# Reshaping a minibinder for a LuxR family regulator

The surface that this binder covers, on a LuxR family transcriptional regulator from Streptomycetaceae, is made up of strands with their neighbouring helices and loops.

The target sequence, possibly one domain of the protein: MVIRSVSRESFRNDPDTLAYAEWLTRLGGQMRTVPSVPIPLIVVDRKLAILPLDVSDPRIGALEVHSPSVVAVVHALFESVWAVATPFGETAPIDEHGCNPMERALLDLISTGCTDDAAARKLGVSLRTVRRIMSGLMFRLDASSRFQAGINAAKRGWL

The starting minibinder, 64 residues long: QKKYDIKIIRFDSSKDSYEDFFKRLLKILSEVLGEEIAKEAEEIAKKHNINLFKVLSNMVGIKQ

All structures and outcomes here come from computational prediction, and none from an experiment. Each trial is built on, and compared with, the best design so far, and substitutions always refer to the binder.

## Trial 1: p.Lys7Glu

What follows when p.Lys7Glu reverses a charge in the binder's first strand? The substitution is predicted to be neutral, so the starting design stays. Glutamate brings a like charge close to target Glu64, but the backbone hydrogen bond to that residue survives and may matter more.

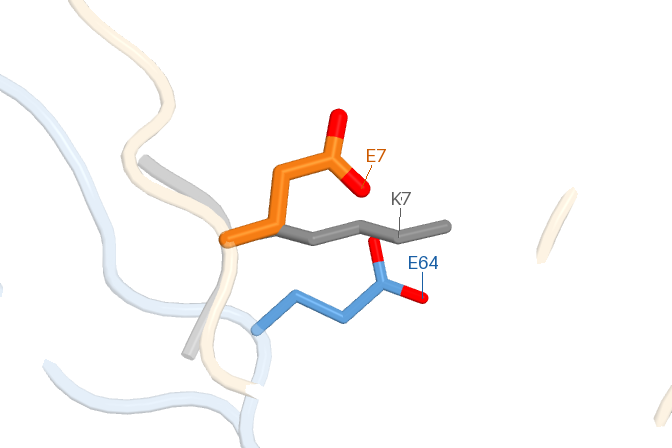
p.Lys7Glu beside target Glu64, with the old side chain gray, the new one orange and the target blue. The close-ups each come from a single predicted structure, whose polar contacts are dashed; the text counts only contacts that most of the models share.

## Trial 2: p.Ile9Leu + p.Leu25Gly + p.Phe53Leu

How does p.Ile9Leu + p.Leu25Gly + p.Phe53Leu fare? Predicted affinity hardly moves, and the set is not kept. Glycine in the first helix gives up contact with target Ile42, while binder Leu9 and Leu53 gain packing against target Ala62 and Arg59, respectively. Gains and losses may cancel.

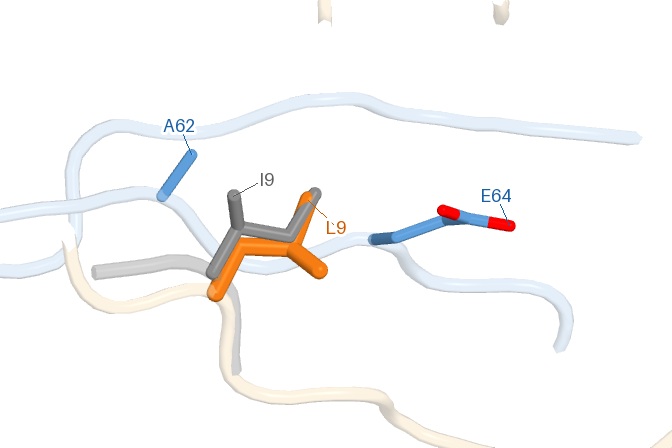
p.Ile9Leu with target Ala62 and Glu64.

## Trial 3: p.Ile9Phe

And a ring in the first strand, p.Ile9Phe? Predicted affinity increases, making this the best design so far. Phenylalanine retains the backbone hydrogen bond to target Ala62 and now also rests against it, plausibly reinforcing the strand pairing. New contacts elsewhere, including binder Ile8 with target Leu63, may contribute.

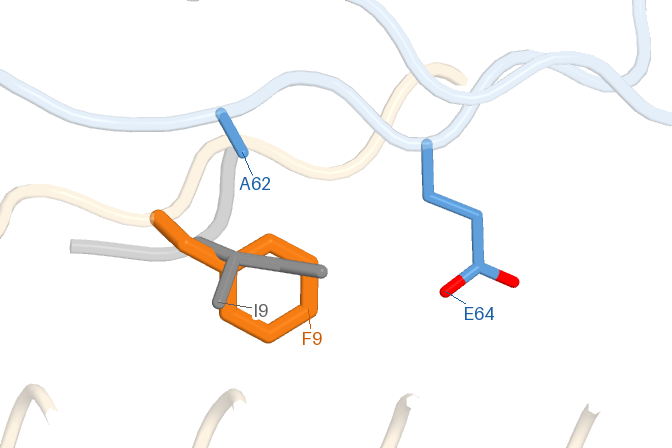
p.Ile9Phe with target Ala62 and Glu64.

## Trial 4: p.Ile62Tyr

What does p.Ile62Tyr do in the second strand? The calculation disfavors it, and isoleucine stays. Tyrosine preserves the backbone bonds and the packing against target Ile3 and Val44, even adding Ile42, but other binder residues lose contact with target Asp16 and Pro58. Accommodating the ring may disturb the fit elsewhere.

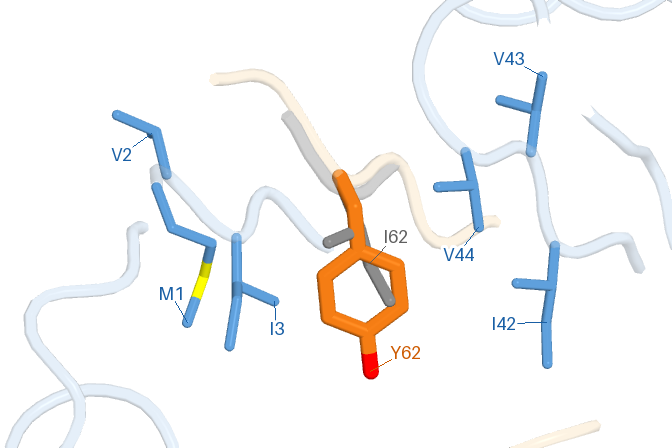
p.Ile62Tyr among target Ile3, Ile42, Val43 and Val44.

## Trial 5: p.Met59Phe

In the loop before that strand, what comes of p.Met59Phe? It is predicted to diminish binding and is dropped. Methionine occupies a hydrophobic pocket lined by target Val37, Pro38, Leu41, Leu77, Phe78 and Val81. A rigid ring may suit it less than a flexible chain, although the variant's placement is too uncertain to show this.

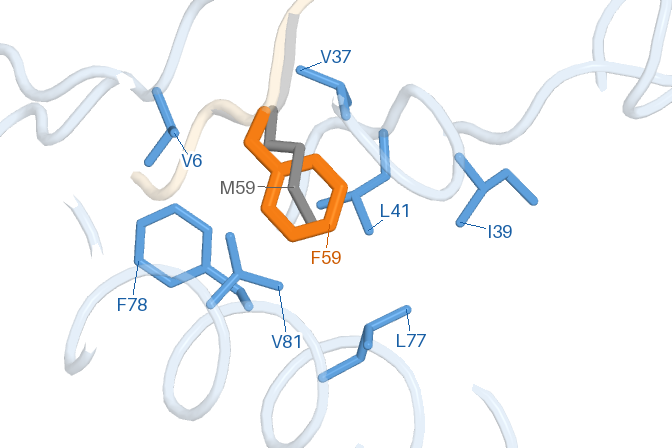
p.Met59Phe with target Val37, Leu41, Leu77, Phe78 and Val81.

## Trial 6: p.Ile44Phe

How does the interface respond to p.Ile44Phe in the second helix? This substitution is predicted to boost binding and is carried forward. Isoleucine meets only target Trp23, whereas phenylalanine also reaches Ala19 and Tyr20. The broader side chain probably covers this aromatic helix face more fully.

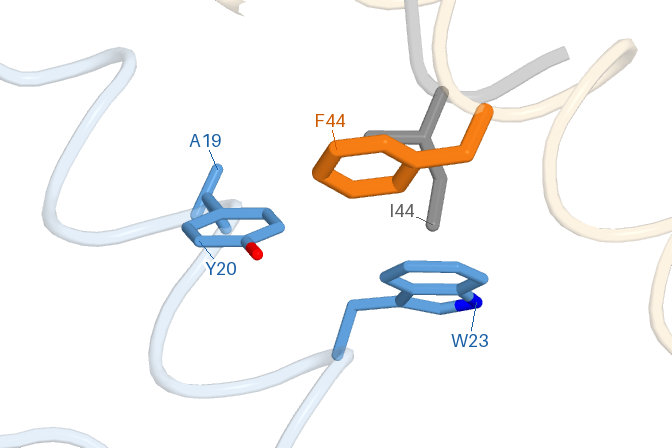
p.Ile44Phe against target Ala19, Tyr20 and Trp23.

## Trial 7: p.Ile28Phe

What about the same exchange in the first helix, p.Ile28Phe? Predicted affinity decreases, so isoleucine remains. The ring keeps contact with target Leu48 and adds target Glu64, while binder Leu33 parts from target Ile3. Crowding a carboxylate could be costly, but the contacts give no clear explanation.

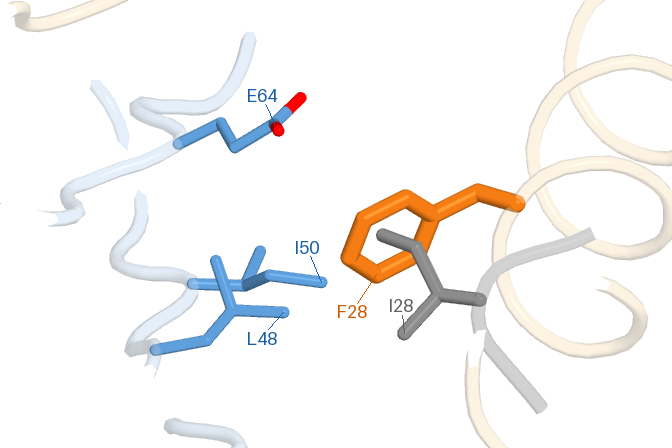
p.Ile28Phe near target Leu48, Ile50 and Glu64.

## Trial 8: p.Phe11Leu + p.Met59Phe

Where does the pair of loop substitutions p.Phe11Leu + p.Met59Phe lead? It is predicted to be deleterious and is discarded. Binder Leu11 keeps its backbone bond but loses packing against target Arg59, Ile60 and Ala62. Binder Phe59 sits in the hydrophobic pocket, while neighbouring Asn58 stops packing against target Ser7. Either substitution could contribute, and p.Met59Phe is already disfavored alone.

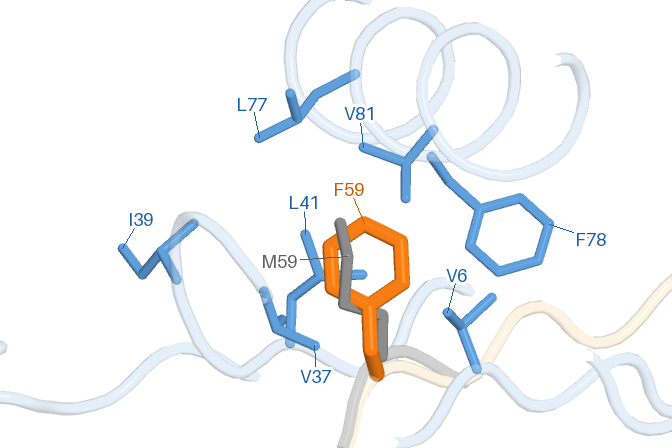
p.Met59Phe among target Val6, Val37, Ile39, Leu41 and Phe78.

## Trial 9: p.Lys3Gln

Does p.Lys3Gln, near the binder's amino terminus, make a difference? The calculation has no real preference, and lysine stays. The backbone hydrogen bond to target Ser67 gives way to glancing contact with His66, Ser67 and Pro68, suggesting that this loop contributes little.

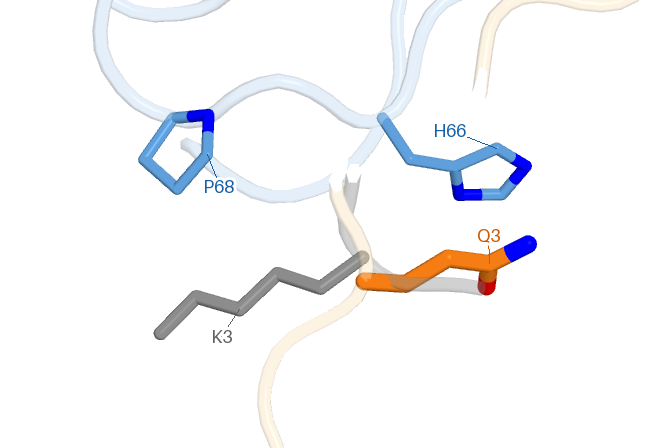
p.Lys3Gln near target His66 and Pro68.

## Trial 10: p.Lys7Arg

What if p.Lys7Arg exchanges one positive side chain for another? Predicted affinity is essentially unchanged, and arginine is not adopted. Packing against target Glu64 disappears, but the backbone bond persists. With lysine, glutamate and arginine faring alike, the main chain seems to do the work here.

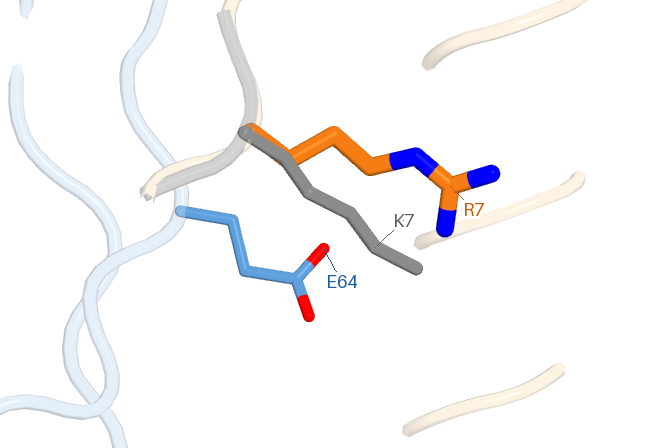
p.Lys7Arg beside target Glu64.

## Trial 11: p.Ile8Ala

What is the effect of shortening the next side chain with p.Ile8Ala? It is predicted to be neutral, leaving the best design so far in place. Isoleucine lies against target Leu53 and Leu63, which alanine merely brushes. That hydrophobic contact appears dispensable.

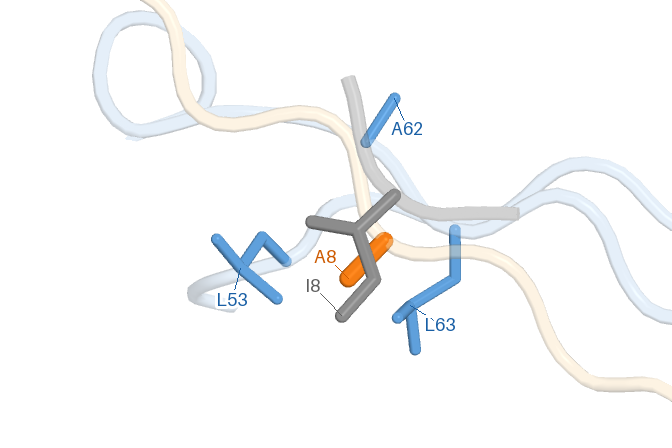
p.Ile8Ala with target Leu53, Ala62 and Leu63.

## Trial 12: p.Ile62Asp

How does the second strand take a charge, p.Ile62Asp? Predicted affinity decreases sharply, and the substitution is rejected. Isoleucine rests on target Val44 and forms backbone bonds with target Val43 and Asp45. The variant cannot be placed reliably, but burying a carboxylate on a hydrophobic surface, close to another acid, would plausibly be expensive.

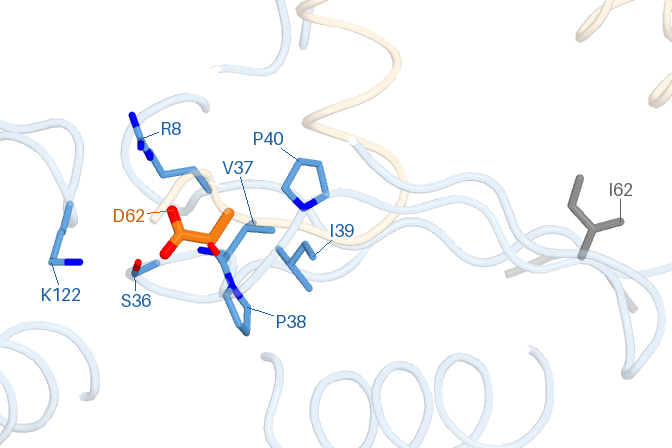
The p.Ile62Asp variant laid onto the earlier design's pose, with target Arg8, Val37, Ile39 and Lys122.

## Trial 13: p.Val60Met + p.Lys63Phe + p.Gln64Glu

What happens when p.Val60Met + p.Lys63Phe + p.Gln64Glu rewrites much of that strand? The combination is predicted to be beneficial and becomes the best design so far. In the model, the strand slides along the target by one residue.

Binder Met60 leaves valine's place on target Ile42 and takes over the hydrophobic pocket from binder Met59. Binder Phe63 inherits the backbone bonds to target Val43 and Asp45, with its ring against target Ile3, Trp23 and Ile42. Binder Glu64 trades glutamine's bond to target Asp45 for lysine's former pairing with target Val2, and adds a salt bridge to target Arg46.

The neighbours move too: binder Met59 now faces target Tyr20, and binder Ile62 faces target His75 and Phe78. This register plausibly offers better packing and charge pairing, but no single substitution can be credited.

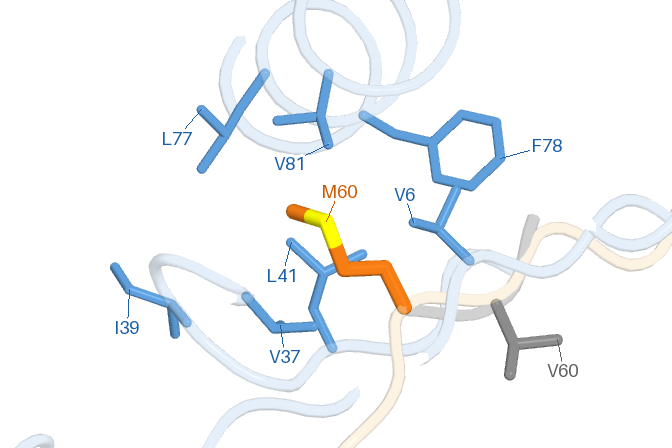
p.Val60Met among target Val6, Val37, Leu41, Leu77, Phe78 and Val81.

## Trial 14: p.Lys7Glu + p.Met59Phe + p.Glu64Gln

In the new register, how does p.Lys7Glu + p.Met59Phe + p.Glu64Gln compare? It is disfavored by the calculation and set aside. Binder Glu7 again approaches the like charge of target Glu64, and binder Phe59 adds target Ser5 and Ile42 to methionine's contact with Tyr20. Binder Gln64 reduces the salt bridge with target Arg46 to a hydrogen bond. Because p.Lys7Glu alone looks neutral, the ring or the lost charge pair is the likelier cause.

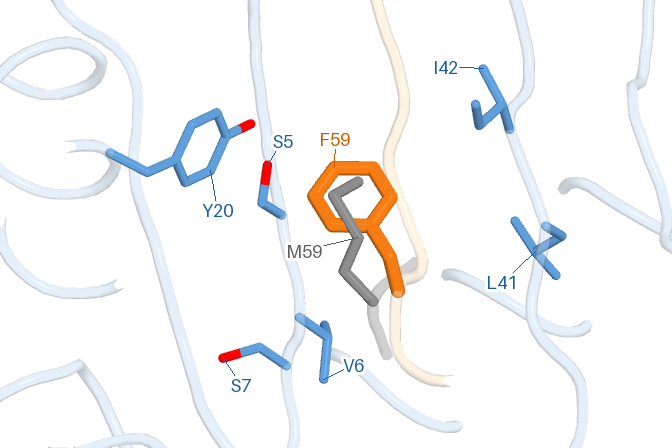
p.Met59Phe with target Ser5, Tyr20, Leu41 and Ile42.

## Trial 15: p.Glu40Asp + p.Met59Phe + p.Ile62Ser

Which way does p.Glu40Asp + p.Met59Phe + p.Ile62Ser go? The set is predicted to diminish binding and is not retained. Where binder Glu40 only grazes target Leu27, aspartate gains a hydrogen bond to target Trp23 and a salt bridge to Arg26. Binder Phe59 adds contacts with target Ser7 and Phe11, while binder Ser62 keeps target Phe78 but loses His75. Poorer hydrophobic cover at position 62, or the ring at 59, may outweigh the gains.

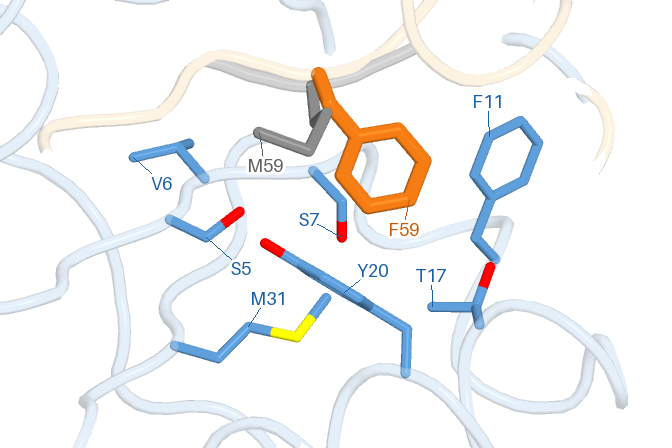
p.Met59Phe with target Ser7, Phe11, Tyr20 and Met31.

## Trial 16: p.Ser13Glu + p.Phe21Leu

What results from p.Ser13Glu + p.Phe21Leu, in a loop and the first helix? The calculation favors the pair, and both are kept. Position 13 has no lasting target contact before or after, and leucine gives up phenylalanine's packing against target Ile50 and Ala62. Direct contacts therefore do not explain the gain. The helices may settle differently, since binder Ile37, His48 and Leu52 now meet target Trp23, Ala19 and Tyr20, respectively.

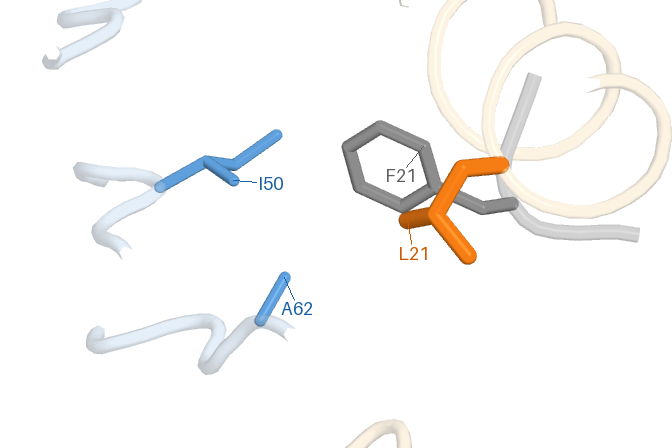
p.Phe21Leu near target Ile50 and Ala62.

## The resulting design

The best design overall comes from trial 16 and carries p.Ile9Phe + p.Ser13Glu + p.Phe21Leu + p.Ile44Phe + p.Val60Met + p.Lys63Phe + p.Gln64Glu. Its predicted affinity is far above that of the start, and its interface is modelled with confidence.

Its sequence: QKKYDIKIFRFDESKDSYEDLFKRLLKILSEVLGEEIAKEAEEFAKKHNINLFKVLSNMMGIFE

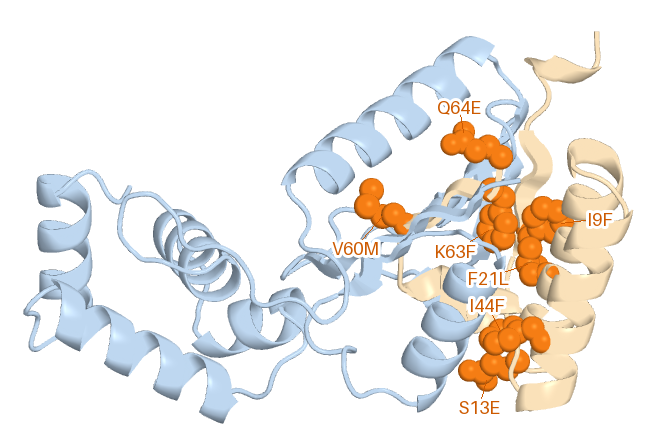
The final complex, with the target pale blue, the binder pale orange and side chains that differ from the start as orange spheres.

## What this target wants from a binder

The predictions favor backbone pairing at two sites. The binder's first strand and flanking loops follow target Ile60 to Ser67, while its second runs between target Val2 to Val6 and Leu41 to Asp45.

Along the second strand, the favored combination puts methionine at binder position 60 into the pocket around target Leu41 and Phe78, isoleucine and phenylalanine at 62 and 63, and glutamate at 64 near target Arg46. Phenylalanine is also favored at binder position 9, over target Ala62, and at 44, against target Tyr20 and Trp23. Binder positions 3, 7 and 8 tolerate the substitutions tried.

The calculations argue against phenylalanine at binder position 28 and, in the original register, against phenylalanine at 59 and tyrosine or especially aspartate at 62. After the shift, combinations that join binder Phe59 to Ser62 or Gln64 are disfavored too. Extra contacts do not guarantee higher predicted affinity, and because the strand can slide, each side chain is best chosen for the patch of target it actually faces.